The target is a ferrous iron transporter FeoA-like domain-containing protein from Pseudomonadota.

Target sequence: MGMTLEELARGQIARVIGFRSEDSGLEPKLREIGFAEDDEVEIVHFGPLMARPVCVRLNRTLIALRRNEAAAIEVSIG

Starting antibody Fv, with heavy (H:) and light (L:) chains each numbered sequentially: VH: QVQLVQSGAEVKKPGASVKVSCKAFGYTFTLHAIHWVRQAPGQGLEWVGWILIFAGMTNYAQKFQGRVTMTRDTSISTAYMELSRLRSDDTAVYYCARSEFESTYFDIWGQGTMVTVSS VL: DIQMTQSPSSVSASVGDRVTIACRASESISNYLNWYQQRPGKAPQLLIYAASNLASGVPSRFSGSGSGTDFTLTINSLQPEDFATYYCQQGYGEDYTFGGGTKLEIK

Here is the predicted structure of the unmutated complex.
């Protein structure tokens, strides 16, 4: 079982290896946003609470994800 | 110097829409959130919602769901709030306010924009 | 929504007095409680963040305390410029909310 994007430390760089979620609609939304296998990701800023989004760098772009969305992205530290 | 400068006062009839602008100066606009807070005459402060500037992601207070839209144009460091289907109890001063992404408080406020809704 | 109850709604005091303003949350908000000062005709200004931290440029006669549901703003040795309305605000929930305000008037 791999780790998720939400489990990264701030500034820790990883690569997307897949997706996991009980919500079948979440993976299509994340792919529509631009996430795909082998993309480079890192958490740039955490929100102050679980109710606030995190700022994720996806390759060269900043994306806002809720914590449950970040938890649906499987990653590997290189 | 860090500041937020809002558009001028508006007078509207019930049923119309209003769009208020909030231009940021003196800081990196994309790295913060803009909140909108209103204050009816003689009343307290009421939070309307926020927009995360870098992503355009929004969160609106339940009371305003379906009537408010928050947007931004990063090329001119400006945030917008549009409120539709106005009614007389929407008469208020509308403030924009900045928060750092990692904080929950509003450290810089605009001067306010009076919106008057009258028939 | 997390309801914020401020008391008193107004208070009369003299220059030099010590004033205490209370704010209660309907559920625990940890220390995610902020205070603002609003002078007549002006935008609010941040006074205190995270229950007890003074914002930049705020005089040390202001202090905040509390955690969980009960919070207090204290103003020691009131000055003429302190006569204003004070608001607490919670930043814990998804929707943010303000207290109803406390108007501080000169006696």
């Amino acid at each position: 079982m791999g780790m998720t994007l939400e489990e990264l430390a701030r500034g820790q760089i990883a690569r997307v290896i897949g997706f996991r979620s009980e919500d079948s609609g979440l993976e299509p939304k994340l792919r529509e946003i631009g996430f795909a296998e082998d993309d480079e990701v890192e958490i740039v800023h955490f929100g102050p609470l679980m109710a606030r989004p995190v700022c994720v760098r996806l390759n060269r772009t900043l994306i806002a994800l809720r914590r449950n969305e970040a938890a649906a992205i499987e990653v590997s530290i290189g | 110097q860090v500041q937020l400068v809002q558009s001028g006062a508006e007078v509207k009839k019930p049923g119309a829409s209003v769009k208020v602008s909030c231009k940021a100066f003196g800081y990196t606009f994309t790295l913060h959130a803009i909140h909108w807070v209103r204050q009816a005459p003689g009343q307290g402060l009421e939070w309307v919602g926020w927009i995360l500037i870098f992503a355009g992601m929004t969160n609106y207070a339940q009371k305003f769901q379906g009537r408010v839209t928050m947007t931004r144009d990063t090329s001119i460091s400006t945030a917008y709030m549009e409120l539709s289907r106005l009614r007389s109890d929407d008469t208020a001063v509308y403030y924009c306010a900045r928060s750092e992404f990692e904080s929950t408080y509003f450290d810089i406020w605009g001067q306010g924009t009076m919106v008057t809704v009258s028939s | 929504d997390i309801q914020m109850t401020q008391s008193p709604s107004s208070v009369s005091a003299s220059v030099g007095d010590r004033v205490t303003i209370a704010c209660r949350a309907s559920e625990s908000i940890s220390n995610y409680l902020n205070w603002y000062q609003q002078r007549p005709g002006k935008a609010p200004q941040l006074l205190i963040y995270a229950a007890s931290n003074l914002a930049s440029g705020v005089p040390s006669r202001f202090s905040g305390s509390g955690s969980g549901t009960d919070f207090t703003l204290t103003i020691n040795s009131l000055q003429p410029e302190d006569f204003a309305t004070y608001y607490c605000q919670q930043g814990y929930g998804e929707d943010y909310t303000f207290g109803g305000g406390t108007k501080l008037e000169i006696k």

All structures and effects on binding described here are a model's predictions, and none has been measured.

Is the H:A55W, H:S99Q, L:G91K candidate a stronger binder than the starting design? No, it is predicted to be far weaker. H:Ala55 originally rests on target Ala64, L:Gly91 grazes target Leu49, and H:Ser99 has no steady contact. The candidate cannot be placed reliably on the target. Crowding by the larger side chains is plausible, but no single substitution can be blamed.

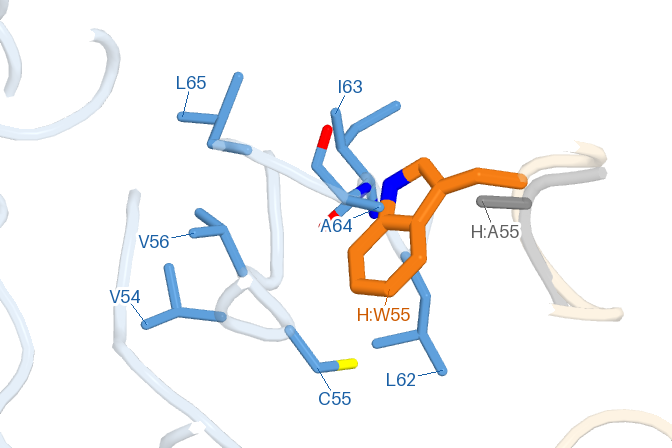
H:A55W overlaid on the earlier pose near target Leu62, Ile63 and Ala64, with the old side chain gray, the new one orange and target residues blue. Throughout, dashed lines are the polar contacts of just the one model drawn; only those that persist from model to model count as bonds in the text.

Is binding impaired by H:E102L? No, it is predicted to be preserved. In CDR-H3, H:Glu102 forms a salt bridge with target Arg10 and a hydrogen bond with His45. Leucine instead lies against target Pro53 and makes a backbone hydrogen bond to Arg52, which may compensate. The start remains the working design.

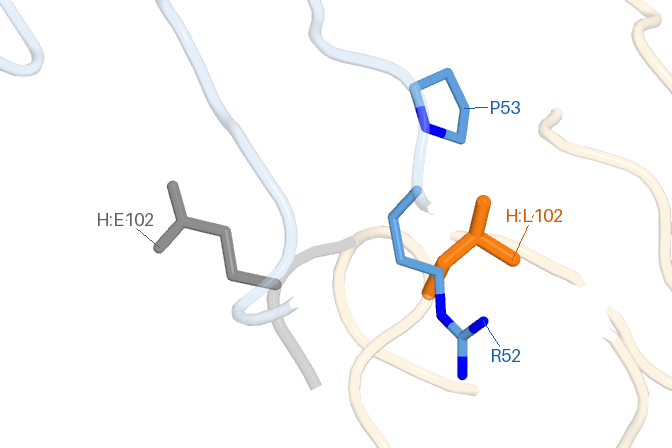
H:E102L beside target Arg52 and Pro53, with the old binder overlaid on the new pose.

What is the call on H:A55G, L:Y32F and L:G91D: keep, cut or indifferent? Cut; predicted binding worsens greatly. The substitutions remove a methyl group beside target Ala64, and remove a hydroxyl and add a charge near target Leu49. A carboxylate may suit that nonpolar neighbor poorly, but without a dependable pose the cause stays open.

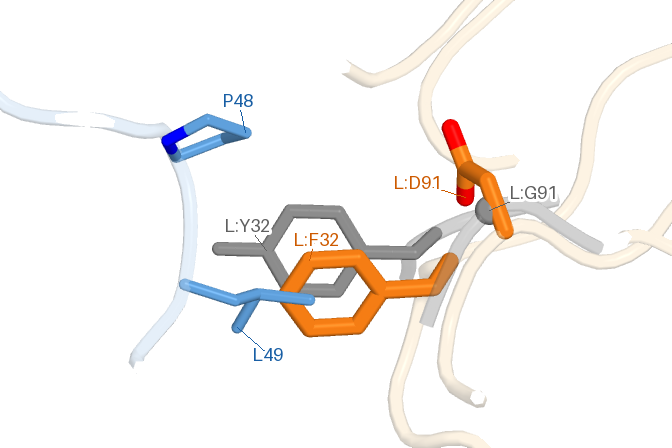
L:Y32F and L:G91D overlaid on the earlier pose near target Pro48 and Leu49.

Assume L:Y92V is introduced. Is binding predicted to drop? No, it should stay about level. Valine covers target Leu49 as the tyrosine does, suggesting that a smaller hydrophobic group suffices at this CDR-L3 position. The working design keeps its tyrosine.

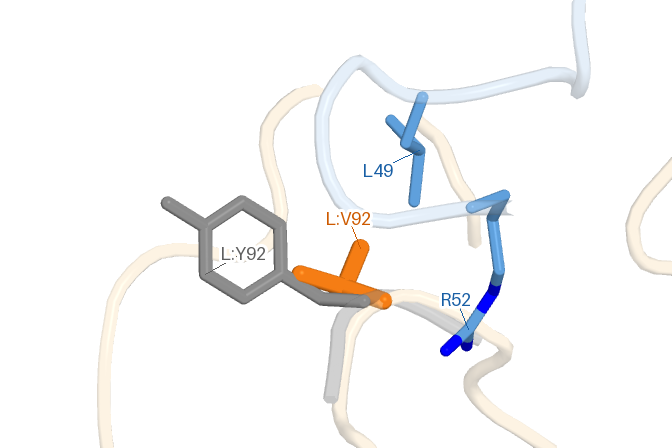
L:Y92V with target Leu49 and Arg52.

Does H:A33G make a stronger binder than the working design? No, a weaker one is predicted. H:Ala33 in CDR-H1 has no steady target contact, and the candidate's placement is uncertain, so contacts offer no explanation. Glycine may loosen the loop.

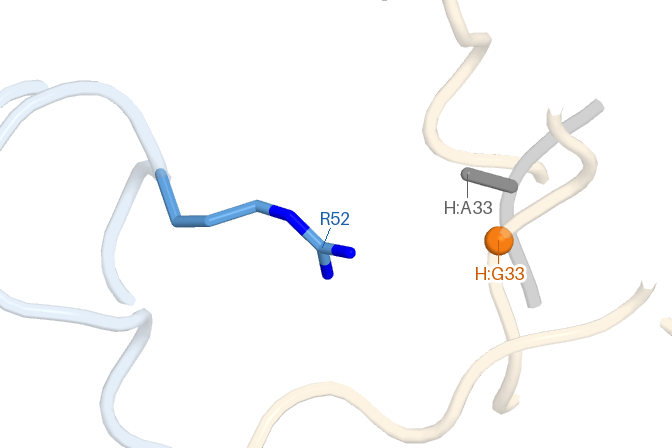
H:A33G with target Arg52.

Is binding impaired by L:Y32N? Yes, in the prediction it is. L:Tyr32 in CDR-L1 leans on target Leu49, whereas the asparagine candidate finds no convincing pose. A short polar amide probably covers leucine less well than a broad ring does.

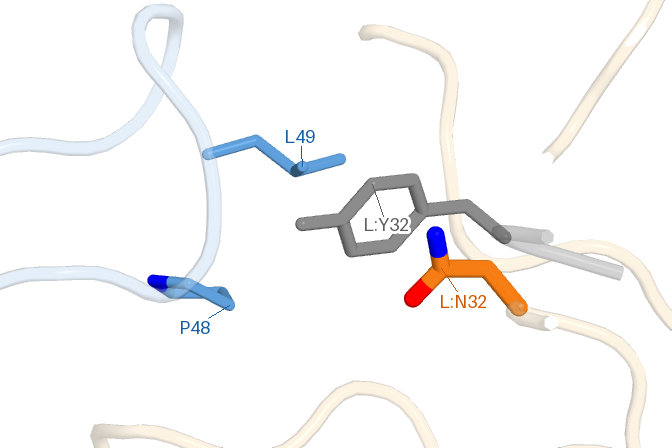
L:Y32N with target Pro48 and Leu49.

Keep, cut or indifferent on H:I53F? Keep; computed binding improves. Neither side chain at this CDR-H2 position steadily touches the target. Elsewhere, however, H:Leu31 now meets target His45, while H:Met57 packs against target Arg66 and H:Thr58 makes a backbone hydrogen bond to it. The ring may act indirectly by repositioning the loops. This candidate becomes the working design.

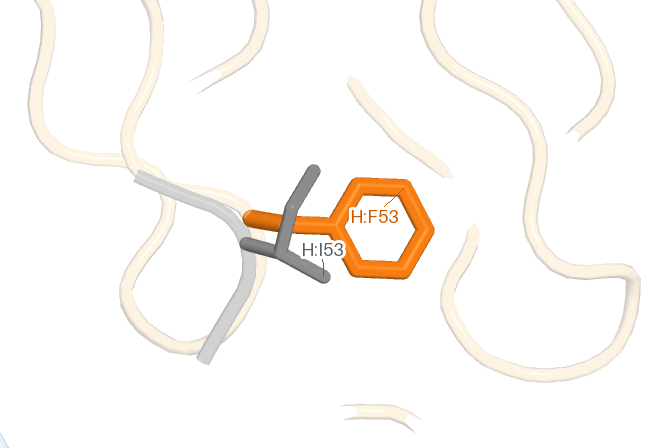
H:I53F, with no target residue near enough to be drawn.

Suppose L:G91A, L:G93S and L:Y96F are introduced in CDR-L3. Is binding expected to drop? No, it is expected to hold roughly steady. L:Phe96 still lies against target Arg52 but lacks the tyrosine's hydrogen bond. L:Ser93 retains the backbone bond to that arginine, L:Ala91 stays marginal, and L:Tyr92 loses target Leu49. The hydroxyl seems dispensable in this combination, which is not carried forward.

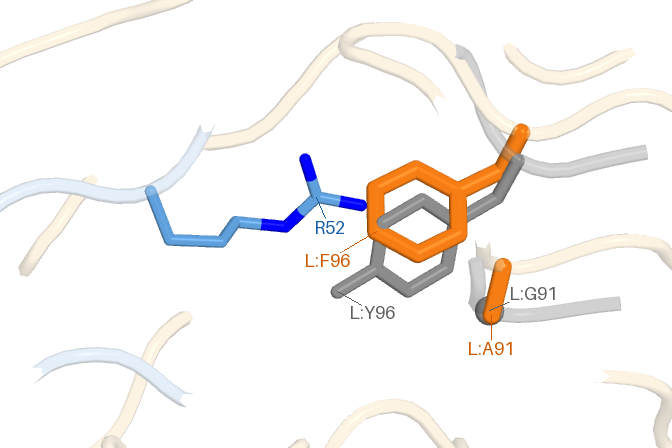
L:Y96F and L:G91A with target Arg52.

Is the H:F101M candidate a stronger binder than the working design? No, it is modelled as about equivalent. H:Phe101 spans target His45 to Gly47 and Pro53 to Cys55, and methionine holds only the latter stretch. Its CDR-H3 neighbors also lose target Arg10 and Pro48. Hydrophobic coverage of Pro53 to Cys55 may be what matters most. Phenylalanine stays.

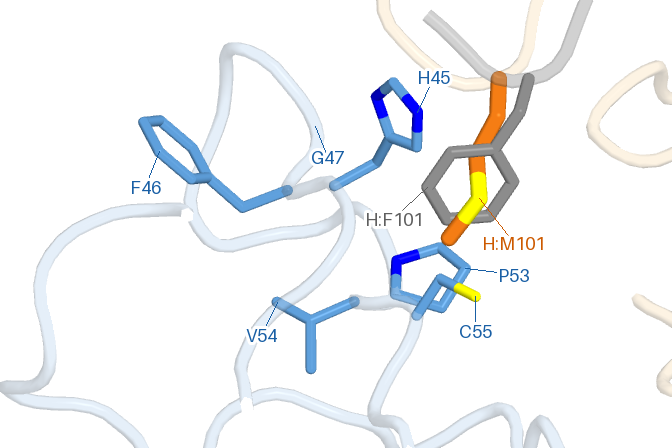
H:F101M with target His45 to Gly47 and Pro53 to Cys55.

Is binding impaired by H:F54Y, L:Y32L and L:Y92W together? Yes, it is predicted to suffer. H:Tyr54 keeps the phenylalanine's contacts with target Cys55 and Leu62 to Ala64, adding a hydrogen bond to the Ile63 backbone. Both light-chain replacements still touch target Leu49. These contacts do not explain the loss, although burying a hydroxyl can cost more than its hydrogen bond repays.

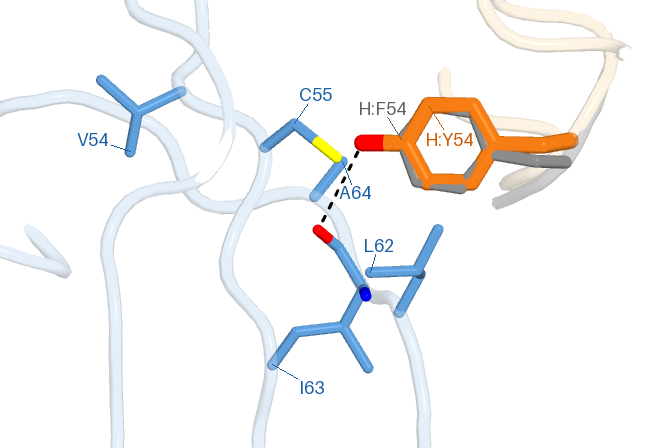
H:F54Y with target Cys55, Leu62, Ile63 and Ala64.

What is the call on H:T28S, H:A33Y and L:G93S: keep, cut or indifferent? Keep; predicted binding improves greatly. H:Tyr33 reaches target Pro53, which alanine does not, while H:Leu52 gives up that contact. H:Ser28 remains without a steady partner, and L:Ser93 preserves the backbone bond to target Arg52. Aromatic rings pack well against proline, making the tyrosine a plausible contributor, but its effect is not isolated. All three enter the working design.

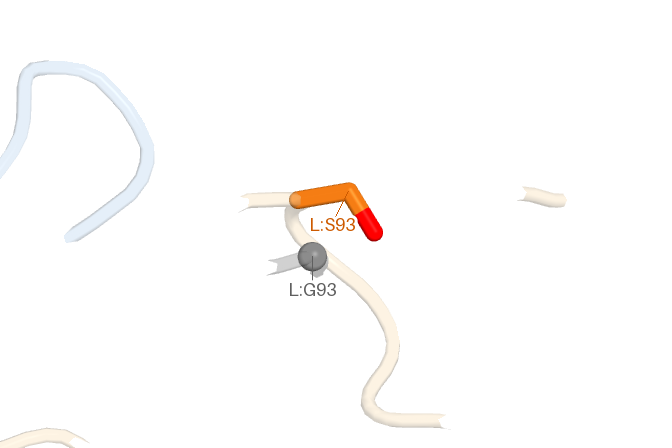
L:G93S, with no target residue near enough to be drawn.

Assume H:M57P, H:E102M and L:Y96D are introduced. Is binding predicted to drop? Yes, sharply. H:Met57 touches target Pro53 and Ala64 to Arg66, whereas proline reaches only Ala64. H:Met102 exchanges a hydrogen bond to target His45 for packing. L:Asp96 replaces the tyrosine's packing and hydrogen bond at target Arg52 with a salt bridge, and L:Ser93 loses its bond there. Lost packing may outweigh the new charge pairing, though the substitutions cannot be judged separately.

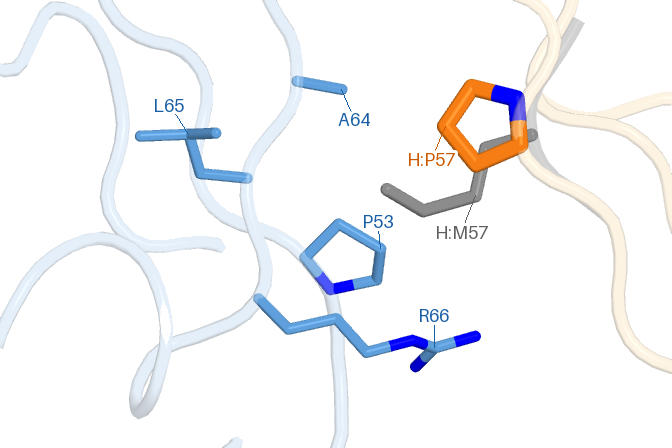
H:M57P with target Pro53, Ala64, Leu65 and Arg66.

Is the H:Y33D candidate a stronger binder than the working design? No, it is computed to be far weaker. Aspartate gains a salt bridge with target Arg52 but abandons Pro53, and H:Met57 and H:Thr58 lose their hold on target Arg66. Together with the glycine result, this suggests that the position benefits more from nonpolar surface than from a complementary charge.

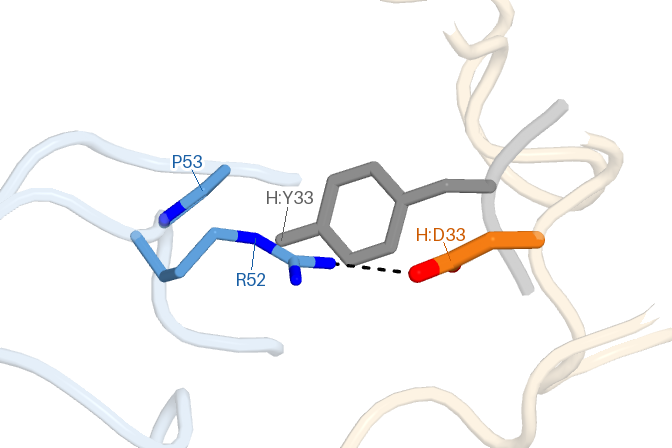
H:Y33D with target Arg52 and Pro53.

Is binding impaired by H:A55L, H:F101S and H:E102Q? Yes, severely, according to the prediction. Leucine adds bulk where alanine just brushes target Ala64, serine removes the ring covering target Pro53 to Cys55, and glutamine neutralizes the partner of target His45. No trustworthy pose emerges. Losing the ring is a reasonable suspect, but the other substitutions may contribute.

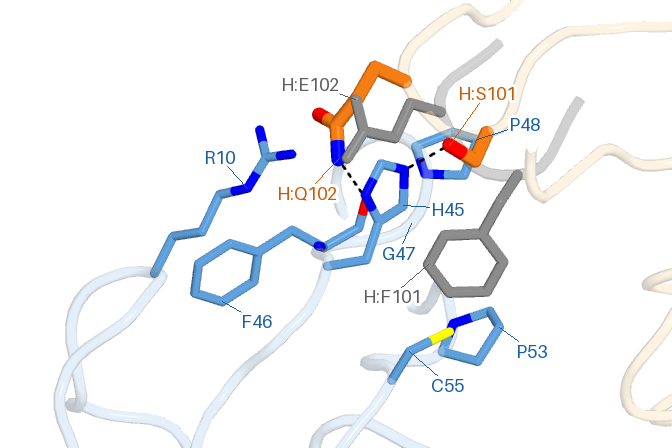
H:F101S and H:E102Q with target Arg10, His45, Phe46, Pro53 and Cys55.

Suppose H:L31M is introduced. Is binding expected to drop? No, it is expected to stay about level. Methionine keeps this CDR-H1 leucine's contact with target His45 and also reaches Cys55. The extra reach brings no evident benefit, so leucine stays.

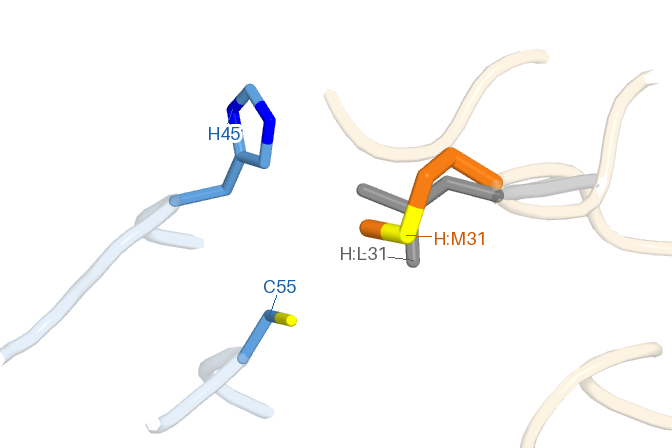
H:L31M with target His45 and Cys55.

The best design overall carries H:T28S, H:A33Y, H:I53F and L:G93S. It is predicted to bind far better than the start, with moderate confidence in the modelled interface.

Final sequence: VH: QVQLVQSGAEVKKPGASVKVSCKAFGYSFTLHYIHWVRQAPGQGLEWVGWILFFAGMTNYAQKFQGRVTMTRDTSISTAYMELSRLRSDDTAVYYCARSEFESTYFDIWGQGTMVTVSS VL: DIQMTQSPSSVSASVGDRVTIACRASESISNYLNWYQQRPGKAPQLLIYAASNLASGVPSRFSGSGSGTDFTLTINSLQPEDFATYYCQQGYSEDYTFGGGTKLEIK

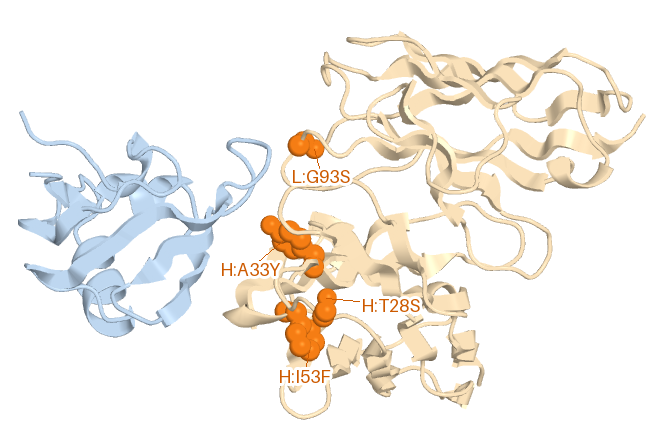
The final complex, with the target pale blue, the binder pale orange and side chains that differ from the start as orange spheres.

The predictions favor broad hydrophobic coverage of this target's strands and adjoining loops. That means a ring at H:33 beside H:Trp50 on target Pro53, H:Phe54 over target Cys55 and Leu62 to Ala64, and H:Met57 extending to target Arg66. Phenylalanine or methionine serves at H:101, and phenylalanine at H:53 appears to help indirectly. On the light chain, they favor L:Tyr32 and a hydrophobic side chain at L:92 against target Leu49, with CDR-L3 hydrogen bonds to target Arg52.

They disfavor glycine or aspartate at H:33 and asparagine at L:32. Bulk at H:55, proline at H:57, serine at H:101 and charge at L:91 also warrant caution, though these appear only in combinations. Above all, the predictions argue against giving up aromatic packing for a salt bridge to target Arg52.